A binder for this site must cover exposed nonpolar side chains on two helical segments and the loop between them, while also accommodating the loop's polar backbone and the flanking arginines. The target was a DUF3562 domain-containing protein from Pseudonocardiaceae, and the binder was an 85-residue helical minibinder.

Target sequence: MAGQNGIHLDQIEDRLITRYQNDVPAEDVRECMRAEADRFAAAPVRTFVPILVERAVRARLDHTA

Starting binder: SLNPYEIADVILEKAEAILFGLIAGKMSHREALPAFKRLVRSLKREVKKAGGDDSDDVKFLKHILRKAKKAAKEIEGIVKKEAAA

A model of the two together, with the target as the first chain:
């Protein structure tokens, strides 16, 4: 079974771009995703990372909008 | 009182703290395992309290529960590898 975090993060990114399409440019959503994913890069436990990244991104983008 | 989404968010905040504790070296995997298992128990309790409600908020709780179970198993695997070294 291949590592799933990259695939899940791509799916999350697409969902967030759509969710914020009226408020935030897609590139800013991608940059936010990248920044938050980087905060968890060293986490030894990978399964929970995508959901925490999405939570963190939503918190940031809600403040920007 | 907190709705299911707000409860999930509190649990996610605690999960984040555990992961950052591991990243910073302030928490061992042996310490993180029981802490994460407590989160799984809390999630199971909250899902049971929802009583078959299929709202989006309860679906989110169930999704988090599924992920938390997998994460606990992942931590347990790391603890076993460390014990075998």
């Amino acid at each position: 079974m291949a590592g799933q975090n990259g695939i899940h993060l791509d799916q999350i990114e697409d969902r967030l771009i759509t969710r914020y399409q009226n408020d935030v440019p897609a590139e800013d959503v991608r940059e936010c995703m990248r920044a938050e994913a980087d905060r968890f890069a060293a986490a030894p436990v990978r399964t929970f990372v995508p959901i925490l990244v999405e939570r963190a991104v939503r918190a940031r983008l809600d403040h920007t909008a | 009182s907190l709705n299911p989404y707000e409860i999930a968010d509190v649990i996610l905040e605690k999960a984040e703290a555990i992961l950052f504790g591991l990243i910073a070296g302030k928490m061992s995997h042996r310490e993180a395992l029981p802490a994460f298992k407590r989160l799984v128990r809390s999630l199971k309790r909250e899902v049971k309290k929802a009583g078959g409600d299929d709202s989006d908020d309860v679906k989110f709780l169930k999704h988090i529960l599924r992920k938390a179970k997998k994460a606990a198993k992942e931590i347990e695997g790391i603890v076993k590898k460390e014990a075998a070294a």

All structures and outcomes here were computed with a structural model and remain unverified by measurement. Each variant was made from, and compared with, the baseline, meaning the best design up to that point. Every change was in the binder.

## Variant 1: K67F

Lys67, in helix 3, lay against target Phe48. Replacing it with phenylalanine lowered the ranking, and lysine was kept. The ring reached target Thr47 and Ile51 as well as Phe48, so lost contact did not explain the result.

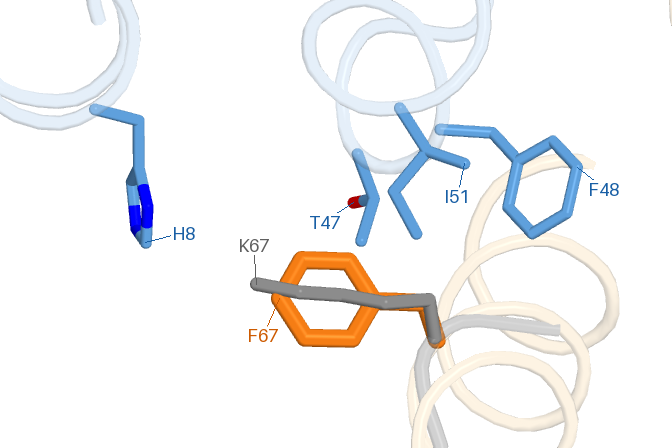
K67F near target Thr47, Phe48 and Ile51, with the old side chain gray, the new one orange and target residues blue. Only one of the repeated predictions is pictured each time, with dashes for its possible hydrogen bonds; the text counts only contacts that most of the models share.

## Variant 2: A68Y and E74R

Both changes fell in helix 3. Ala68 touched target Phe48, while Glu74 touched target Val45 and hydrogen-bonded to the backbone of Arg46 and Thr47 and to the Thr47 side chain. The pair was predicted to destabilize the complex greatly and was dropped. No reliable binding arrangement emerged. Crowding by tyrosine or the charge reversal beside the loop could have been responsible.

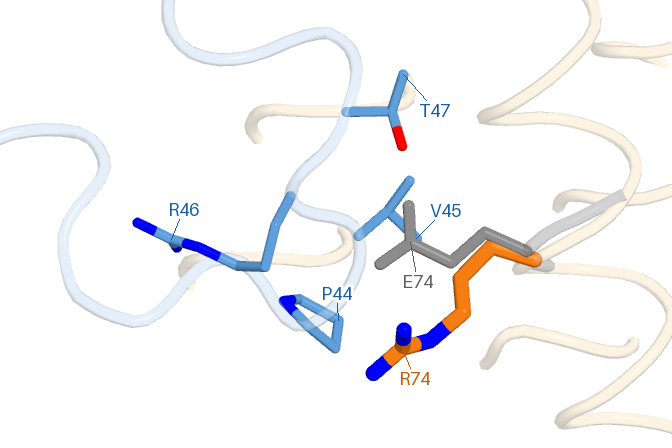
E74R beside target Pro44 to Thr47, with the variant laid onto the baseline's pose.

## Variant 3: E74L

Glu74, the hydrogen-bonding partner of the target loop, was changed alone to leucine. The ranking hardly moved, and the baseline stood. Leucine still touched target Val45, though the hydrogen bonds disappeared and binder Leu19 lost its contact with Val45. Those bonds apparently offered little net benefit, perhaps because water can satisfy the same groups.

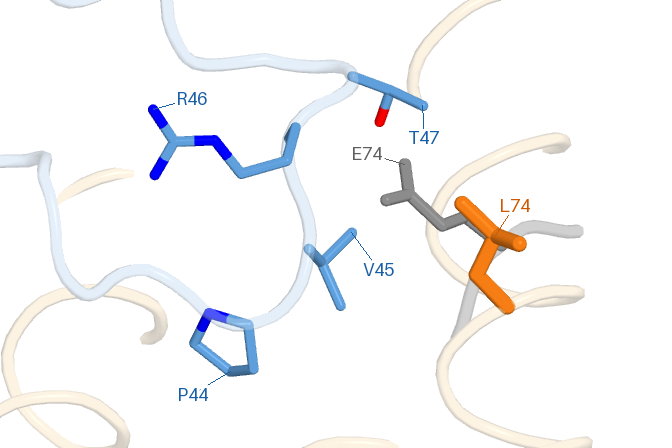
E74L beside target Pro44, Val45, Arg46 and Thr47.

## Variant 4: E13K and E74M

Glu13 in helix 1, which only grazed target Arg55, became lysine, and the loop-binding Glu74 became methionine. By the model, this variant was less likely to bind, and it was set aside. Its placement on the target was uncertain. Since position 74 had tolerated leucine, repulsion between Lys13 and Arg55 seemed the likelier cause, although neither change was isolated.

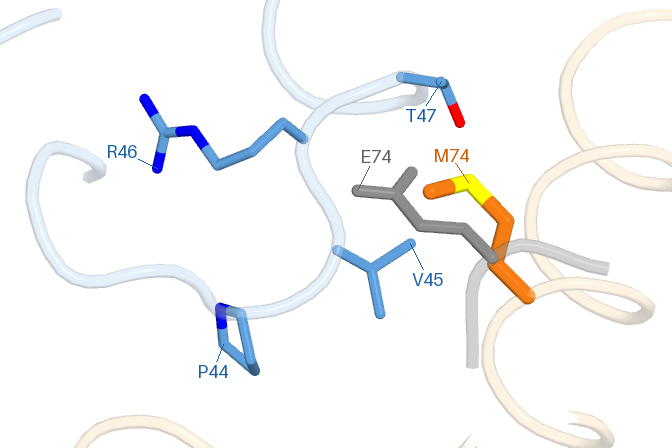
E74M next to target Pro44 to Thr47.

## Variant 5: I64W and A71L

Two helix 3 residues were enlarged: Ile64, which contacted target Phe48 and Ile51, and Ala71, which also met Phe48. The variant ranked far lower and was discarded. The model could not place it with confidence. There may have been too little room around Phe48 for one or both larger side chains.

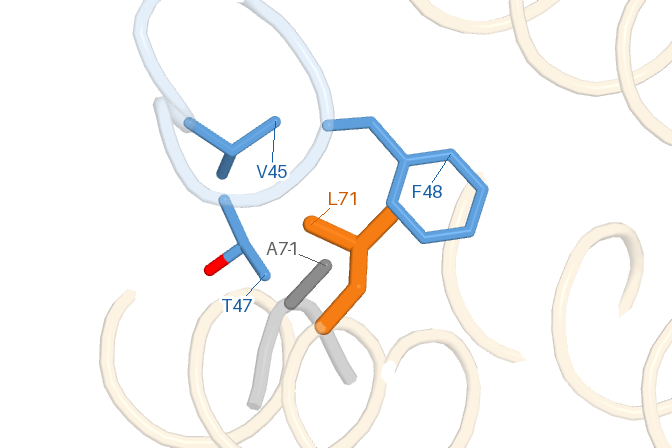
A71L with target Val45, Thr47 and Phe48.

## Variant 6: D9Q and I78L

Asp9 in helix 1 formed a salt bridge with target Arg55, and Ile78 in helix 3 rested on target Pro44. Changing them to glutamine and leucine was predicted to stabilize the complex, and both were carried forward. Gln9 hydrogen-bonded to Arg55, and Leu78 stayed on Pro44. Binder Lys67 gained contact with target Thr47, while binder His29 left Pro44. A longer polar side chain or a better nonpolar fit may have helped, but their contributions could not be separated.

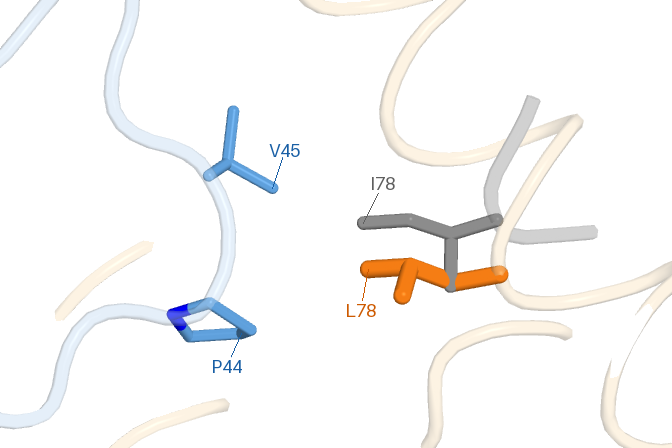
I78L beside target Pro44 and Val45.

## Variant 7: L78F

The new Leu78, lying on target Pro44, was changed to phenylalanine. This ranked lower, so leucine stayed. The ring still touched Pro44, and binder His29 regained its contact there. The contacts gave no clear cause, though an aliphatic side chain may fit this edge better than a rigid ring.

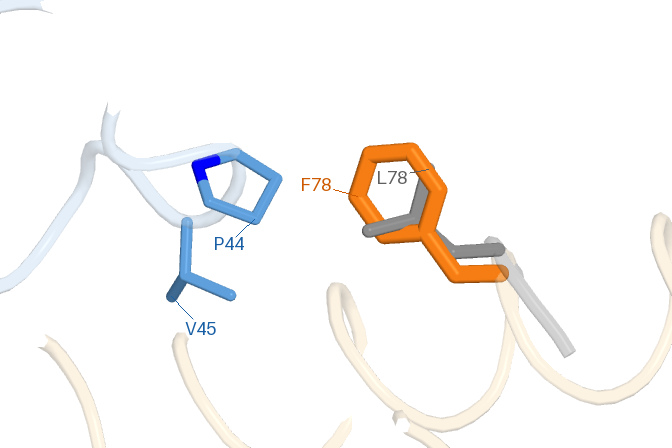
L78F beside target Pro44 and Val45.

## Variant 8: E13D

Glu13, at the fringe of target Arg55, was shortened to aspartate. The model judged the variant more likely to bind, and it became the baseline. Asp13 formed a salt bridge with Arg55, and binder Gln9 added a backbone hydrogen bond with the same residue. Because the charge was unchanged, the gain probably came from better placement of the carboxylate.

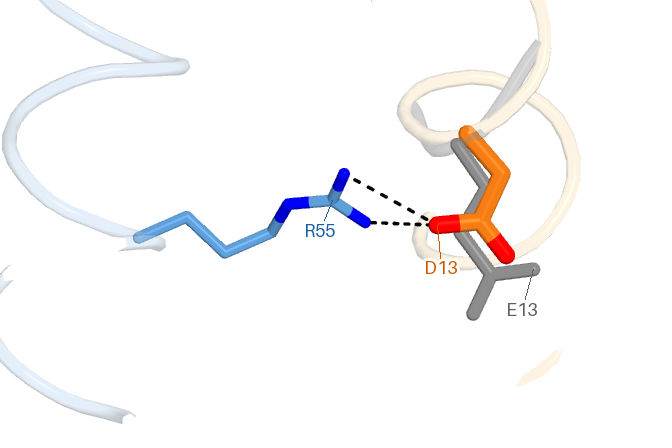
E13D next to target Arg55.

## Variant 9: K70T

Threonine replaced Lys70, a helix 3 residue that leaned on target Thr47. Predicted stability was essentially unchanged, and lysine was retained. Threonine made the same contact, suggesting that neither length nor positive charge mattered much here.

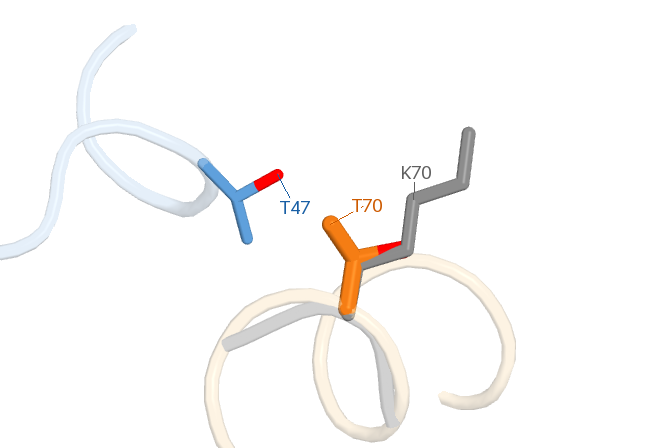
K70T next to target Thr47.

## Variant 10: L19Y

Leu19 in helix 1 sat against target Val45 and Leu52. A tyrosine there was predicted to destabilize the complex and was not adopted. It kept both contacts and also reached target Phe40, Ala43, Phe48 and Val49. However, binder Leu12 lost target Ile51 and Leu52, and binder Glu16 lost Phe40. The larger ring may have propped neighboring parts of helix 1 away from the target.

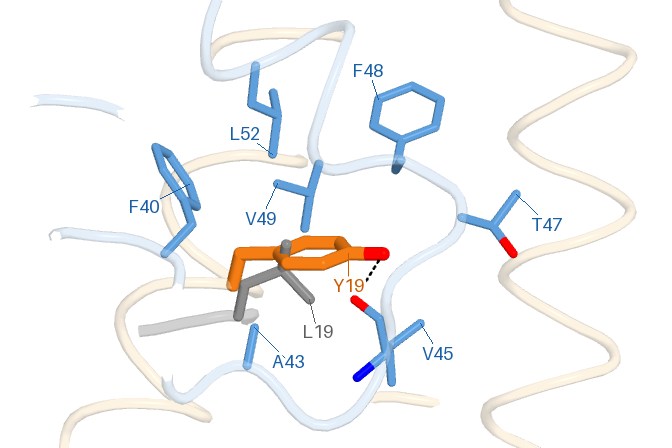
L19Y among target Phe40, Ala43, Val45, Phe48, Val49 and Leu52.

## Variant 11: L12I

Leu12 in helix 1, which contacted target Phe48, Ile51, Leu52 and Arg55, was changed to its isomer isoleucine. The ranking fell, and leucine was kept. Ile12 no longer reached Leu52. Binder Glu16 and Leu19 lost target Phe40 and Val45, respectively, although binder Ile64 picked up Ile51. Branching closer to the backbone probably suited this surface less well.

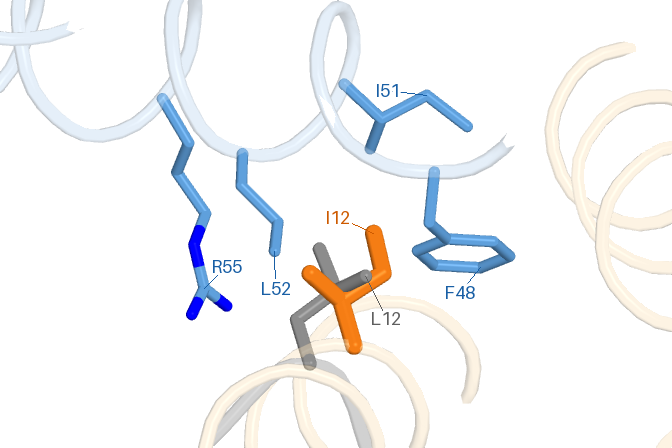
L12I with target Phe48, Ile51, Leu52 and Arg55.

## Variant 12: H63Y

His63 in helix 3 touched target Ile51 in the baseline. With tyrosine in its place, the design was about as likely to bind, by the model, and histidine remained. Tyr63 also touched Ile51, so either ring seemed adequate.

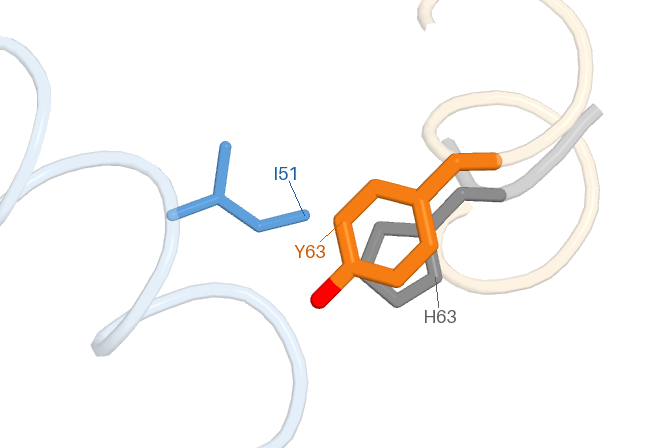
H63Y next to target Ile51.

## Variant 13: F20I

Phe20 in helix 1, which covered target Arg39 and Phe40, became isoleucine. The variant ranked about level with the baseline and did not replace it. Ile20 touched only Phe40, while binder Glu16 gained a salt bridge with Arg39, which may have offset the lost packing.

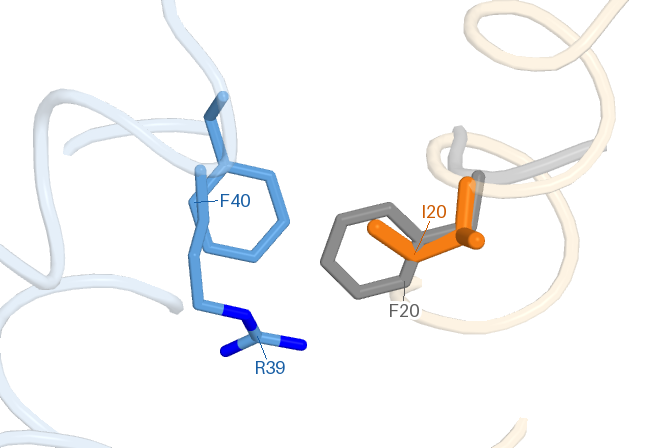
F20I beside target Arg39 and Phe40.

## Variant 14: L22F

Leu22 in helix 1 abutted target Pro44. Changing it to phenylalanine made binding far less likely, by the model, and the baseline held. Phe22 touched both Pro44 and Val45 of the target, while binder Leu19 lost Val45. These modest shifts did not account for so large a drop, but the bulky ring may have been hard to accommodate against the loop.

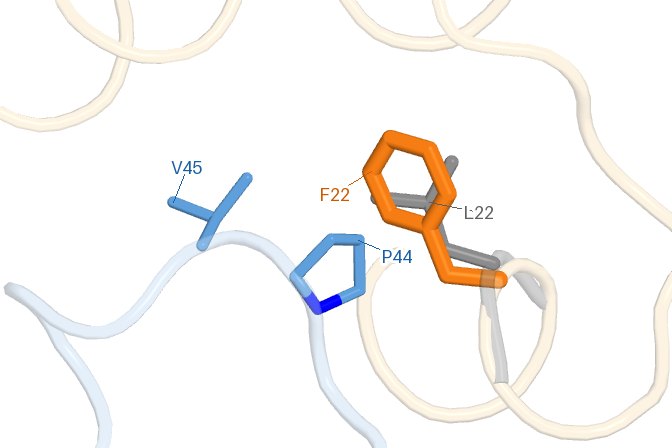
L22F beside target Pro44 and Val45.

## Variant 15: L12A

Leu12, spanning target Phe48, Ile51, Leu52 and Arg55, was cut back to alanine. The change was predicted to destabilize the complex severely and was rejected. Ala12 reached only Arg55, and binder Gln9 lost its backbone hydrogen bond with that residue. Together with L12I, this suggested that the nonpolar patch called for both the size and the shape of leucine.

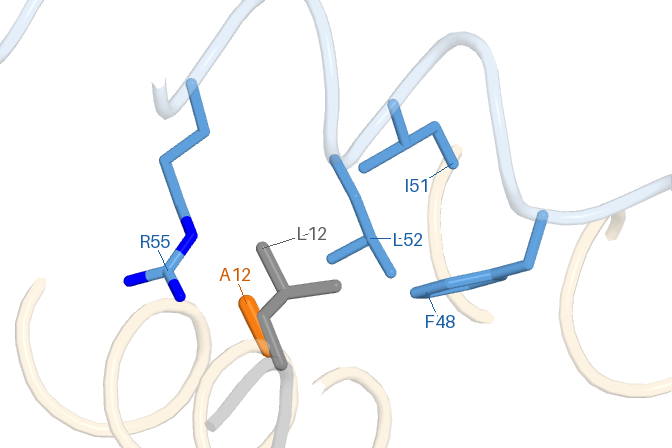
L12A with target Phe48, Ile51, Leu52 and Arg55.

## Variant 16: I75A

Ile75 in helix 3, which pressed on target Val45, was reduced to alanine. This variant ranked higher and became the baseline. Ala75 scarcely reached Val45, but Phe36 in binder helix 2 now contacted it. Removing bulk may have let the target loop settle closer to the binder's core.

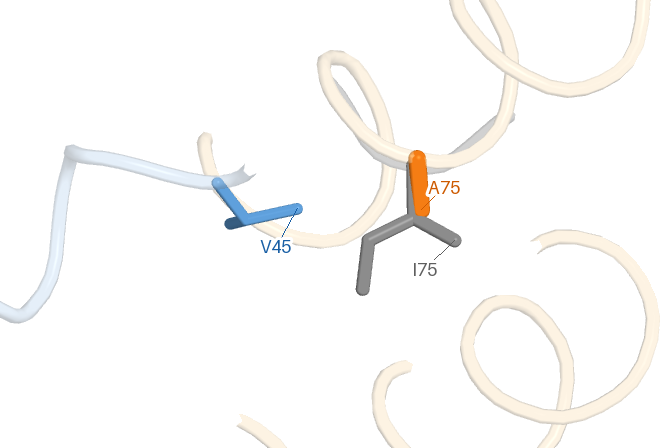
I75A next to target Val45.

## Variant 17: E74S

Serine replaced Glu74, which touched target Val45 and hydrogen-bonded to the backbone of Arg46 and Thr47. The model predicted little difference in stability, and glutamate stayed. Ser74 kept only the Val45 contact, and binder Leu19 lost its own contact there. Binder Lys67 and Ala71 gained backbone hydrogen bonds with Thr47, and binder His63 met target Ile51. As with E74L, the glutamate's hydrogen bonds appeared dispensable.

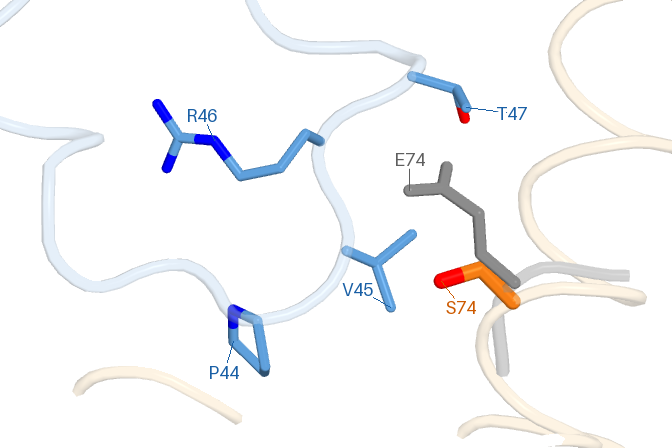
E74S beside target Pro44 to Thr47.

## Variant 18: L22M

Leu22, on target Pro44, was changed to methionine. The ranking was about the same, leaving the baseline in place. Met22 touched target Pro44 and Val45, while binder Leu19 lost target Leu52. Phenylalanine had reached the same partners, so methionine was probably tolerated because its slender, flexible chain could adapt to the space.

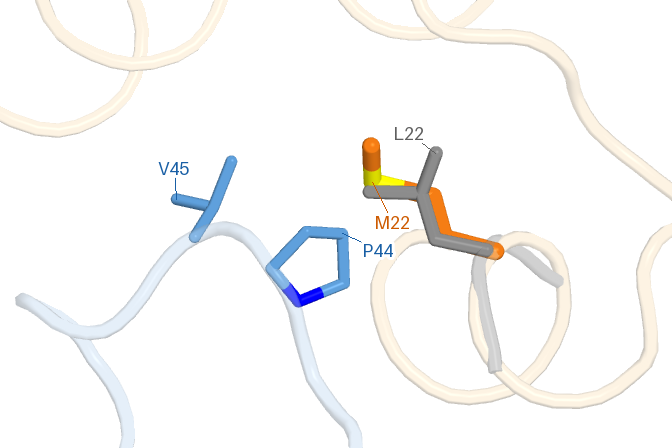
L22M beside target Pro44 and Val45.

## The final design and the target's preferences

The best design was variant 16, carrying D9Q, E13D, I75A and I78L. It ranked far higher than the starting binder, and its interface was predicted with confidence.

Final binder: SLNPYEIAQVILDKAEAILFGLIAGKMSHREALPAFKRLVRSLKREVKKAGGDDSDDVKFLKHILRKAKKAAKEAEGLVKKEAAA

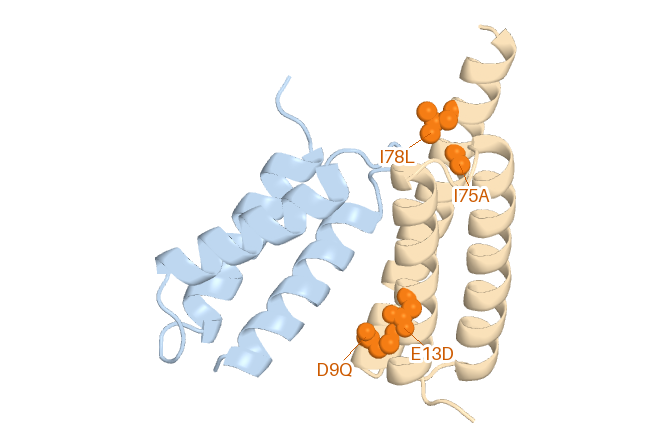
The whole final complex, with the target pale blue, the binder pale orange and side chains that differ from the start as orange spheres.

The predictions favored a closely fitted nonpolar center. Binder Leu12 covered target Phe48, Ile51 and Leu52, and binder Leu19 covered Phe40, Val45 and Leu52, with leucine outranking the alternatives tried at both positions. Binder Ala15, Phe36, Ile64, Lys67, Ala68 and Ala71 surrounded target Phe48. Along the target loop, the model preferred leucine or methionine at binder position 22, a small residue at 75 and an aliphatic one at 78.

At the polar edge, the favored design met target Arg55 with Gln9, Asp13 and Glu16, and the short acidic side chain at 13 had the clearest support. Binder positions 20, 63, 70 and 74 tolerated the single changes tried.

The predictions argued against shrinking or β-branching residue 12, and against the aromatic rings tried at 19, 22, 67 and 78, even where they touched more of the target. Added bulk at 64, 68 or 71 and a positive charge at 13 also looked unfavorable, although that evidence came only from paired changes.